Antibody recognition of a Streptomyces phosphopantetheine-binding protein

The target is a phosphopantetheine-binding protein from Streptomyces, possibly a single domain of it, and the binder is an antibody Fv. All structures and outcomes here are computed predictions, untested by experiment.

Target sequence: MERTRRIREMLEEQFLIEFDGELTGRSDLFKAGVIDSFGYVQLLSSIEQEFSIHLKDEDFLKNILTSLESIDAFVATKIAERDDR

Starting design, with each chain numbered sequentially: VH: EVQLQESGPSLVKPSQTLSLTCSVTGDFVNRGRWSWIRKFPGNKLEYMGYIDHNGSTNYHPSLKSRISITRDTSKNQHYLQLSSVTTEDTATYYCANIEKGYWGEGTLVTVSA VL: DIVLTQSPATLSVTPGDSVSLSCRASQSVDEYFHWYQQKSHESPRLLIKYADERMSGIPSRFSGSGSGTDFTLSINSVETEDFGMYFCQQIGSSPYTFGGGTKLEIK

This is the structural model for those sequences.
Amino acid sequence: MERTRRIREMLEEQFLIEFDGELTGRSDLFKAGVIDSFGYVQLLSSIEQEFSIHLKDEDFLKNILTSLESIDAFVATKIAERDDR
Amino acid sequence: EVQLQESGPSLVKPSQTLSLTCSVTGDFVNRGRWSWIRKFPGNKLEYMGYIDHNGSTNYHPSLKSRISITRDTSKNQHYLQLSSVTTEDTATYYCANIEKGYWGEGTLVTVSA
Amino acid sequence: DIVLTQSPATLSVTPGDSVSLSCRASQSVDEYFHWYQQKSHESPRLLIKYADERMSGIPSRFSGSGSGTDFTLSINSVETEDFGMYFCQQIGSSPYTFGGGTKLEIK
């Protein structure tokens, strides 16, 4: 809940959007024209700093995280990996 | 701090166009969605529509033939035009950014002969 | 259009009472739902966004819950400054709509 809210706020501020029933947490933000490749890299860097996690170079080169829900799930996995160390 | 202020006439005659201005300080009208809402006598609220950061608009279907929401980023203002008004358009008109919780003070517009 | 039905229309309470305000949507809006307070001669004030996210500056005695069609605004230990109108809003389907309001008044 708190992680999801923080990620949503980052998306809203960086890409100047507001989520509603037509641009939802499941919406593909690339197809919606919200995110481009440059914005994606900037978002992942902001996520690294916000959640104190480390993302591999391959994570920055992938475009499979296209929605709030997929980004949130990915960040949850990275936090769990960090905490298991 | 962010402030929104509505301005325009308080009295409009039937069949004329109602024109209102929302002046924004502390944020930018080309960021997010900027909306108009009106409150009728009897406390009924109606969401009229918005203009988003791309300049795209979304209007209430019942108003679509009569409404125009525009903006001027150099003045940091957005505007409402509602054509062919009747006495049933008498309401307090608010400009807002819903998600951020910014609302103007509202302006009462009376449509009367 | 999605109809939002607020109940009760009026709540008469003594300061210190705890209350719940209901808003029911005619179809699911998921979490795309907000609560507002409007006092006499004031603009609406956003209290809760996305069903349960309290806005900065809103006292912790306010909370929201629900998803889909049934939403609740709870006020624990009502204070004198809380009296006024409360509106719900859905942004799950265009056109966005508001409920008819619940008046919270002193008994």
């Amino acid at each position: 809940m708190e992680r999801t809210r923080r990620i949503r706020e980052m998306l809203e501020e960086q890409f100047l959007i507001e989520f509603d029933g037509e641009l939802t947490g499941r919406s593909d933000l690339f197809k919606a024209g919200v995110i481009d490749s440059f914005g994606y890299v900037q978002l992942l860097s902001s996520i690294e700093q916000e959640f104190s996690i480390h993302l591999k170079d391959e994570d920055f080169l992938k475009n499979i995280l296209t929605s709030l829900e997929s980004i949130d799930a990915f960040v949850a996995t990275k936090i769990a990996e960090r905490d298991d160390r | 701090e962010v402030q929104l202020q509505e301005s325009g006439p308080s009295l409009v005659k039937p069949s004329q166009t109602l024109s209102l201005t929302c002046s924004v300080t502390g944020d930018f009208v080309n960021r997010g969605r900027w909306s108009w809402i009106r409150k009728f006598p009897g406390n009924k609220l109606e969401y009229m529509g918005y203009i988003d950061h791309n300049g795209s608009t979304n209007y209430h279907p019942s108003l679509k033939s009569r409404i125009s929401i525009t903006r001027d980023t150099s003045k940091n203002q957005h505007y409402l035009q509602l054509s062919s008004v009747t006495t049933e358009d008498t309401a307090t008109y608010y400009c807002a950014n819903i998600e951020k919780g910014y609302w103007g003070e509202g302006t009462l517009v009376t449509v009367s002969a | 259009d999605i109809v939002l039905t607020q109940s009760p229309a009026t709540l008469s309470v003594t300061p210190g009472d705890s209350v719940s305000l209901s808003c029911r949507a005619s179809q699911s809006v998921d979490e795309y739902f907000h609560w507002y307070q409007q006092k006499s001669h004031e603009s609406p004030r956003l209290l809760i966004k996305y069903a349960d996210e309290r806005m900065s500056g809103i006292p912790s005695r306010f909370s929201g819950s629900g998803s889909g069609t049934d939403f609740t605004l709870s006020i624990n230990s009502v204070e004198t400054e809380d009296f006024g109108m409360y509106f719900c809003q859905q942004i799950g389907s265009s056109p966005y709509t508001f409920g008819g309001g619940t008046k919270l008044e002193i008994k």

The Fv sits across a target helix bearing R5, R8, E9, E12 and E13, and the following loop, from L16 to R26. Heavy-chain R31 and H53 rest on L16, heavy-chain R33 engages E18 and D20, and heavy-chain E99 lies near the like charges of E12 and E18. Light-chain Y32, I91 and Y96 meet the loop, light-chain Y50 spans loop and helix, and light-chain E53 pairs with R8.

Round 1. Heavy-chain N97→L + light-chain Y32→G + light-chain K49→Q scores far below the starting design. No reliable pose emerges. N97 only grazes target E18 and K49 lies near target R8, whereas Y32 packs against target F19, D20, G21 and T24 and hydrogen-bonds to the G25 backbone. Losing that ring is a plausible cause, though the replacements are not separated.

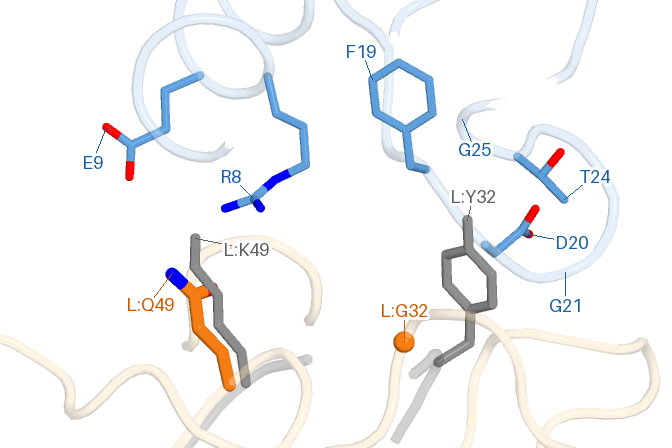
Light-chain Y32→G + K49→Q laid onto the earlier pose near target R8, F19, D20 and G25, with old side chains gray, new ones orange and target residues blue. In every panel, a dashed line is a polar contact in that particular model; only those that persist from model to model count as bonds in the text.

Round 2. Light-chain G92→Q is predicted to impair binding severely. The glycine in CDR-L3 makes only glancing contact with target G21, yet the variant cannot be placed with confidence. That contact does not explain the loss; perhaps a glutamine has no room, or the antibody loop needs glycine's backbone freedom.

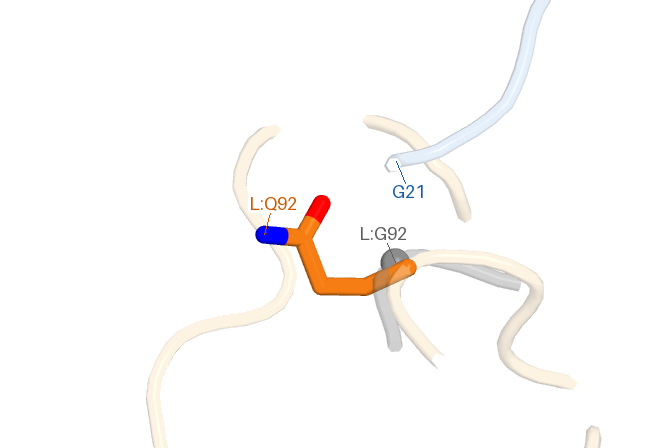
Light-chain G92→Q beside target G21.

Round 3. With light-chain I91→L + Y96→R, predicted binding is essentially unchanged. L91 keeps the packing on target D20 and the backbone hydrogen bond to G21. R96 trades the tyrosine's hydrogen bond and packing at D20 for salt bridges to target E18 and D20. Light-chain K49 and Y50 gain contacts, but heavy-chain R33 and H53 lose their hydrogen bonds to the target loop, so the changes may cancel. The starting design is kept.

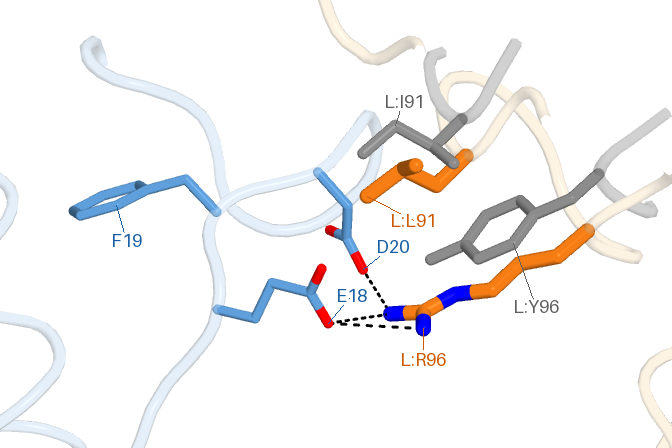
Light-chain I91→L + Y96→R with target E18, F19 and D20.

Round 4. Light-chain Y50→E makes the modelled interaction much weaker. This CDR-L2 tyrosine packs on target R8 and hydrogen-bonds to E12 and the F19 backbone; without it the pose is uncertain. Glutamate might pair with R8, but it lacks the ring and would bring negative charge toward E12.

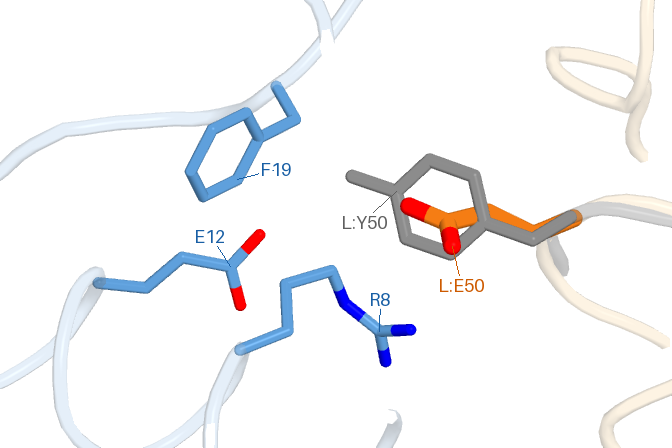
Light-chain Y50→E laid onto the earlier pose, with target R8, E12 and F19.

Round 5. Light-chain D30→L + Y32→N + G92→S scores well below the best design so far, with no dependable pose. D30 and G92 merely brush target R26 and G21, respectively. Asparagine can form hydrogen bonds but probably cannot cover the loop as Y32 does. Since position 92 has already proved sensitive, the cause remains open.

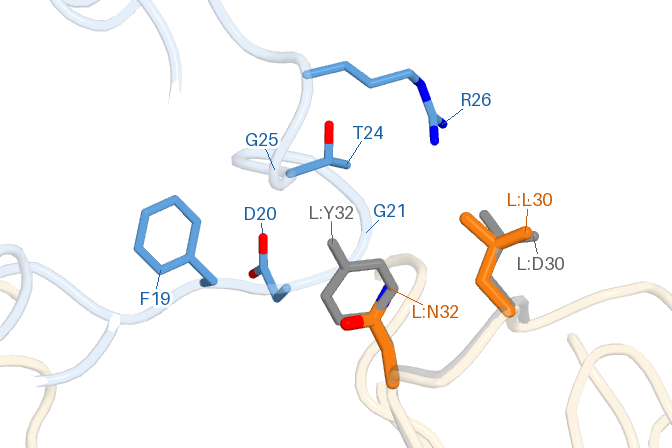
Light-chain Y32→N + D30→L laid onto the earlier pose, with target F19 to G21 and T24 to R26.

Round 6. Light-chain D30→E + I91→L + Y96→R improves predicted binding and becomes the best design so far. L91 and R96 make the same contacts as in round 3, so comparing the rounds points to E30, at least in their company. Longer than aspartate by a methylene group, it turns a marginal contact with target R26 into a salt bridge. Heavy-chain R33 also exchanges its backbone hydrogen bond to target E18 for a salt bridge. All three replacements are carried forward.

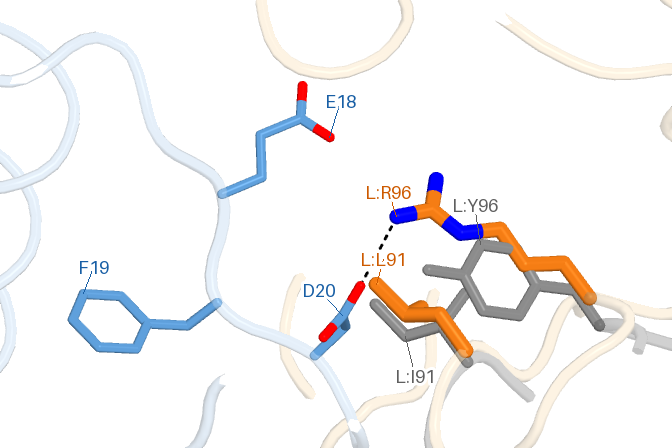
Light-chain I91→L + Y96→R against target E18, F19 and D20.

Round 7. Under light-chain Y32→H, predicted binding is sharply reduced. No convincing pose remains, even though histidine is aromatic and polar. Its smaller ring presumably cannot both cover the target loop and reach the G25 backbone. This lone replacement shows that Y32 matters in its own right.

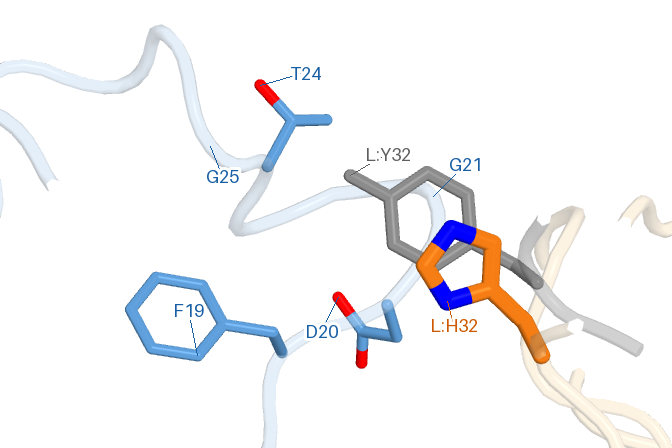
Light-chain Y32→H with target F19, D20, G21, T24 and G25.

Round 8. The modelled interaction gets far weaker with heavy-chain E99→G + light-chain Y32→V + light-chain E53→Q, and the pose is unresolved. Glycine removes an acid near target E12 and E18, but also its packing on E18. Glutamine cannot keep the salt bridge to target R8, and valine has neither the ring nor the hydroxyl of Y32. Any benefit from one replacement would be hidden here.

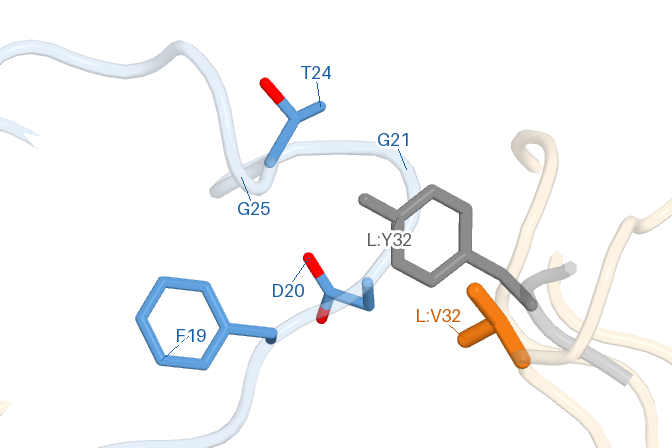
Light-chain Y32→V with target F19, D20, G21, T24 and G25.

Round 9. Heavy-chain R33→K + light-chain L91→V + light-chain S94→R scores about level with the best design so far and is not kept. K33 holds the salt bridge to target D20 but loses that to E18. V91 preserves the leucine's contacts, as suits a hydrogen bond made by the backbone. R94 packs and pairs with target E22, which serine hardly reaches, but the set brings no net gain.

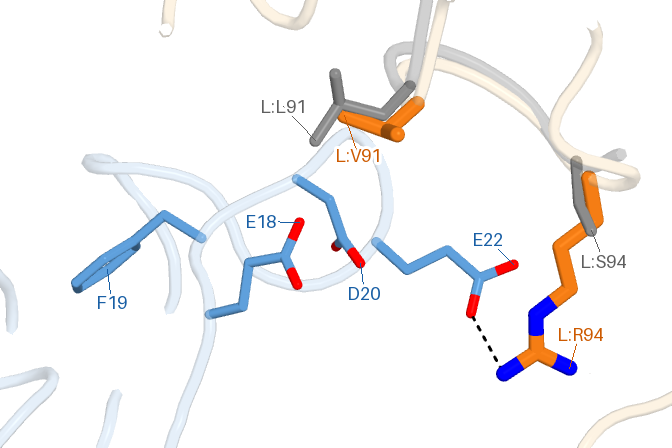
Light-chain L91→V + S94→R with target E18, F19, D20 and E22.

Round 10. Heavy-chain E99→D + light-chain Y32→R + light-chain Y50→F is predicted to impair binding greatly. The model finds no firm placement. D99 retains the negative charge that sits near target E12 and E18, R32 puts a flexible cation in place of a ring, and F50 lacks the hydroxyl for hydrogen bonds to target E12 and F19. With Y32 also gone, the hydroxyl's worth cannot be judged.

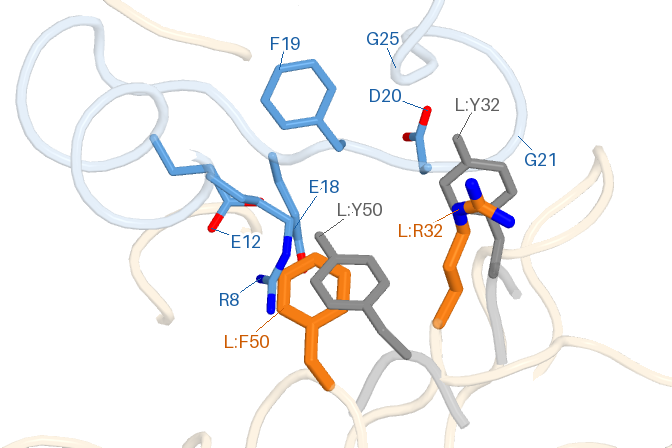
Light-chain Y32→R + Y50→F with target R8, E12, E18 to G21 and G25.

Round 11. For light-chain E30→Q + Y32→S + E53→D, predicted binding is much reduced and the pose is unreliable. Q30 gives up the charge that pairs with target R26, and D53 shortens the side chain that reaches target R5 and R8. Serine has a hydroxyl but little of tyrosine's length or surface, which may alone account for the result.

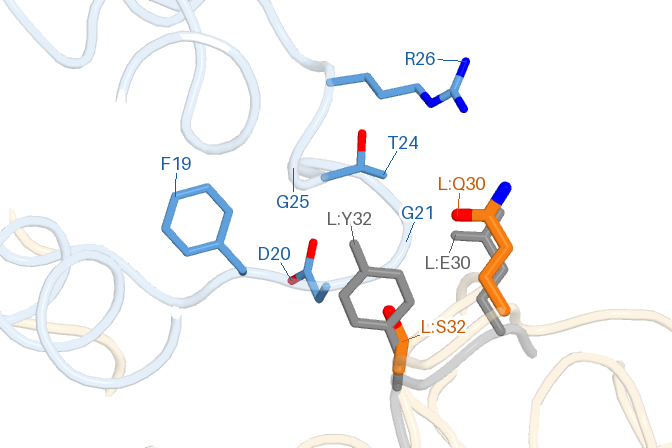
Light-chain Y32→S + E30→Q with target F19 to G21 and T24 to R26.

Round 12. Light-chain Y32→N scores far below the best design so far, again without a trustworthy pose. Tested alone, this replacement from round 5 is enough to cause a large loss. A small amide apparently cannot stand in for a ring lying along the target loop.

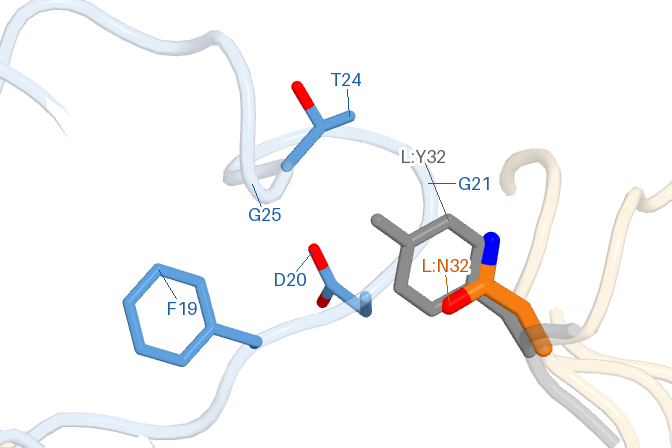
Light-chain Y32→N with target F19, D20, G21, T24 and G25.

Round 13. With heavy-chain H53→N + E99→Y, the modelled interaction gets stronger, and both replacements are kept. N53 packs on target L16 as histidine does. In CDR-H3, Y99 removes the like charge near target E12 and E18 and packs on both. Light-chain K49 gains a salt bridge to E12, and light-chain Y50 gains packing on it. Relief of repulsion is a reasonable explanation, although neither replacement is isolated.

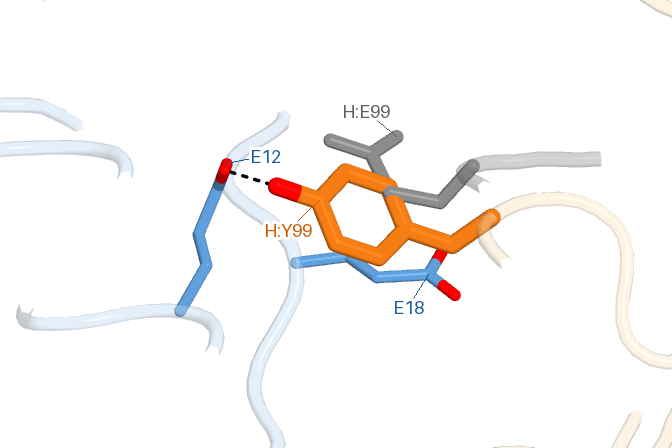
Heavy-chain E99→Y with target E12 and E18.

Round 14. Light-chain E53→K + G92→R + R96→L is predicted to weaken binding drastically, leaving no credible pose. K53 would face target R5 and R8 with a like charge, L96 cannot form the salt bridge to target D20, and R92 adds bulk where glutamine has already scored poorly. Each could contribute.

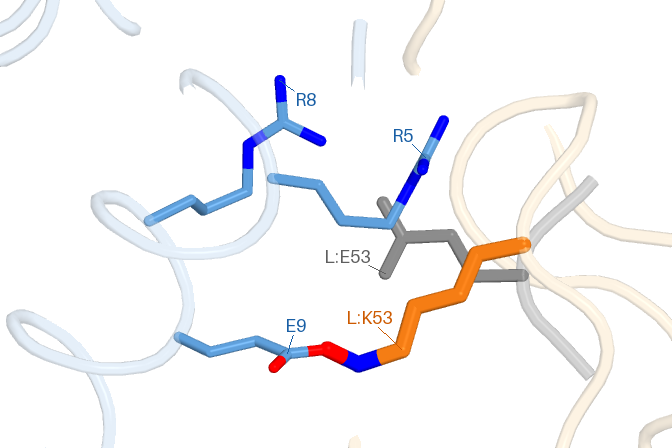
Light-chain E53→K with target R5, R8 and E9.

Round 15. Heavy-chain Y99→R scores above the best design so far and takes its place. Arginine keeps the packing on target E12 and E18 and adds a salt bridge to E13, while light-chain K49 and Y50 give up their recently gained contacts with E12. A long, positive side chain appears to suit this acidic patch better than a neutral ring.

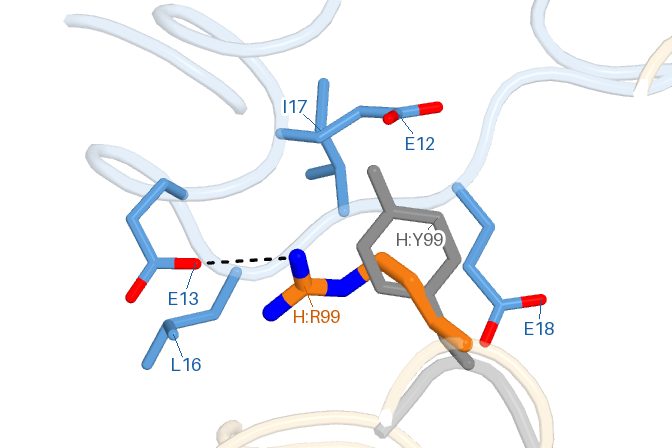
Heavy-chain Y99→R with target E12, E13, L16, I17 and E18.

Round 16. Heavy-chain N54→D leaves predicted binding about the same and is not adopted. Neither side chain makes steady contact with the target, so the added charge in CDR-H2 probably lies too far away to matter.

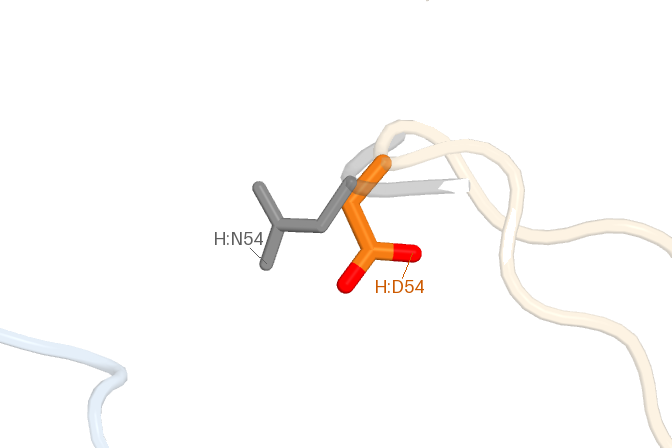
Heavy-chain N54→D, with no target residue close enough to be drawn.

Round 17. Heavy-chain R33→K has little effect on the modelled interaction, and arginine stays. Lysine still packs on target E18 and pairs with D20, but forms no salt bridge to E18. That bridge seems dispensable, perhaps because light-chain R96 also offers E18 a positive partner.

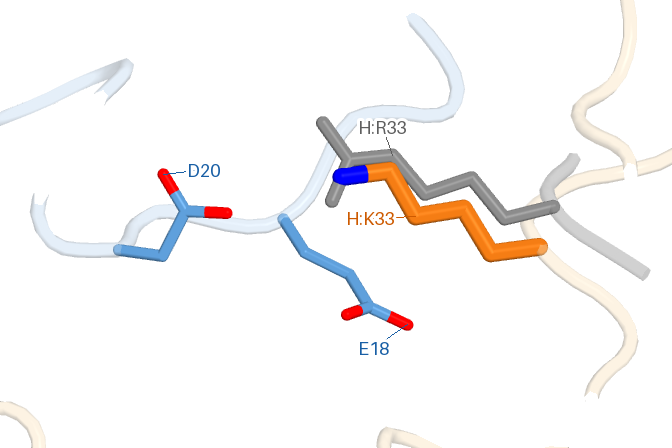
Heavy-chain R33→K with target E18 and D20.

Round 18. Predicted binding falls steeply with heavy-chain R33→K + light-chain Y50→D. K33 still engages target E18 and D20 and is tolerated alone, which implicates D50. The aspartate forms a salt bridge to target R8, but the tyrosine's packing on R8 and F19 and its hydrogen bonds to E12 and F19 disappear. Light-chain L91 and R96 also lose contacts with D20 and E18, respectively. New ion pairs, including heavy-chain R31 with target E13, evidently do not compensate.

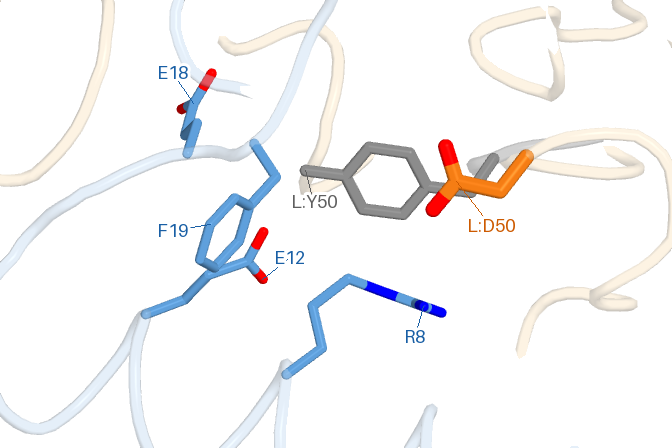
Light-chain Y50→D with target R8, E12, E18 and F19.

The best design overall comes from round 15. It carries heavy-chain H53→N + E99→R and light-chain D30→E + I91→L + Y96→R, scores far above the starting design and has a confidently predicted interface.

Final design: VH: EVQLQESGPSLVKPSQTLSLTCSVTGDFVNRGRWSWIRKFPGNKLEYMGYIDNNGSTNYHPSLKSRISITRDTSKNQHYLQLSSVTTEDTATYYCANIRKGYWGEGTLVTVSA VL: DIVLTQSPATLSVTPGDSVSLSCRASQSVEEYFHWYQQKSHESPRLLIKYADERMSGIPSRFSGSGSGTDFTLSINSVETEDFGMYFCQQLGSSPRTFGGGTKLEIK

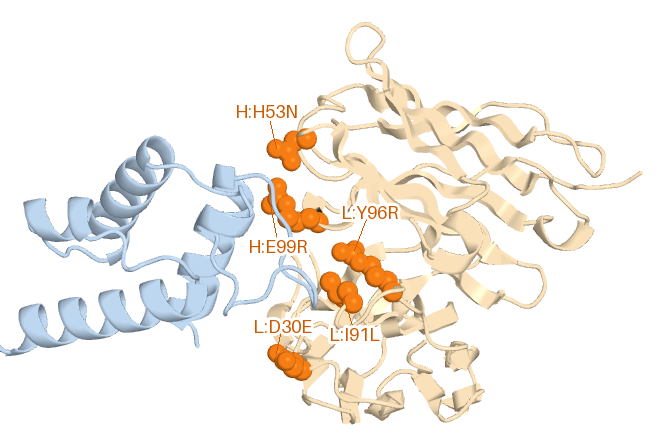
The whole final complex, with the target pale blue, the binder pale orange and side chains that differ from the start as orange spheres.

Against this target, the predictions favor tyrosine at light-chain 32, lying along the loop from F19 to G25, and at light-chain 50, linking that loop to R8 and E12. They also favor glycine at light-chain 92. Every variant that alters one of these positions scores far lower.

Around this core, they favor long side chains of complementary charge: arginine at heavy-chain 99, which joins heavy-chain K100 in pairing with target E13, and glutamate at light-chain 30 for target R26. Arginine or lysine serves at heavy-chain 33, facing target E18 and D20. Light-chain R96 pairs with the same acids and light-chain E53 with target R8, though neither is tested alone. Light-chain 91 accepts isoleucine, leucine or valine, and heavy-chain R31 and N53 cover target L16.

The changes to avoid, by these predictions, are replacing light-chain Y32, trading light-chain Y50 for an acid even when a salt bridge results, adding bulk at light-chain 92 and, probably, keeping a negative charge at heavy-chain 99.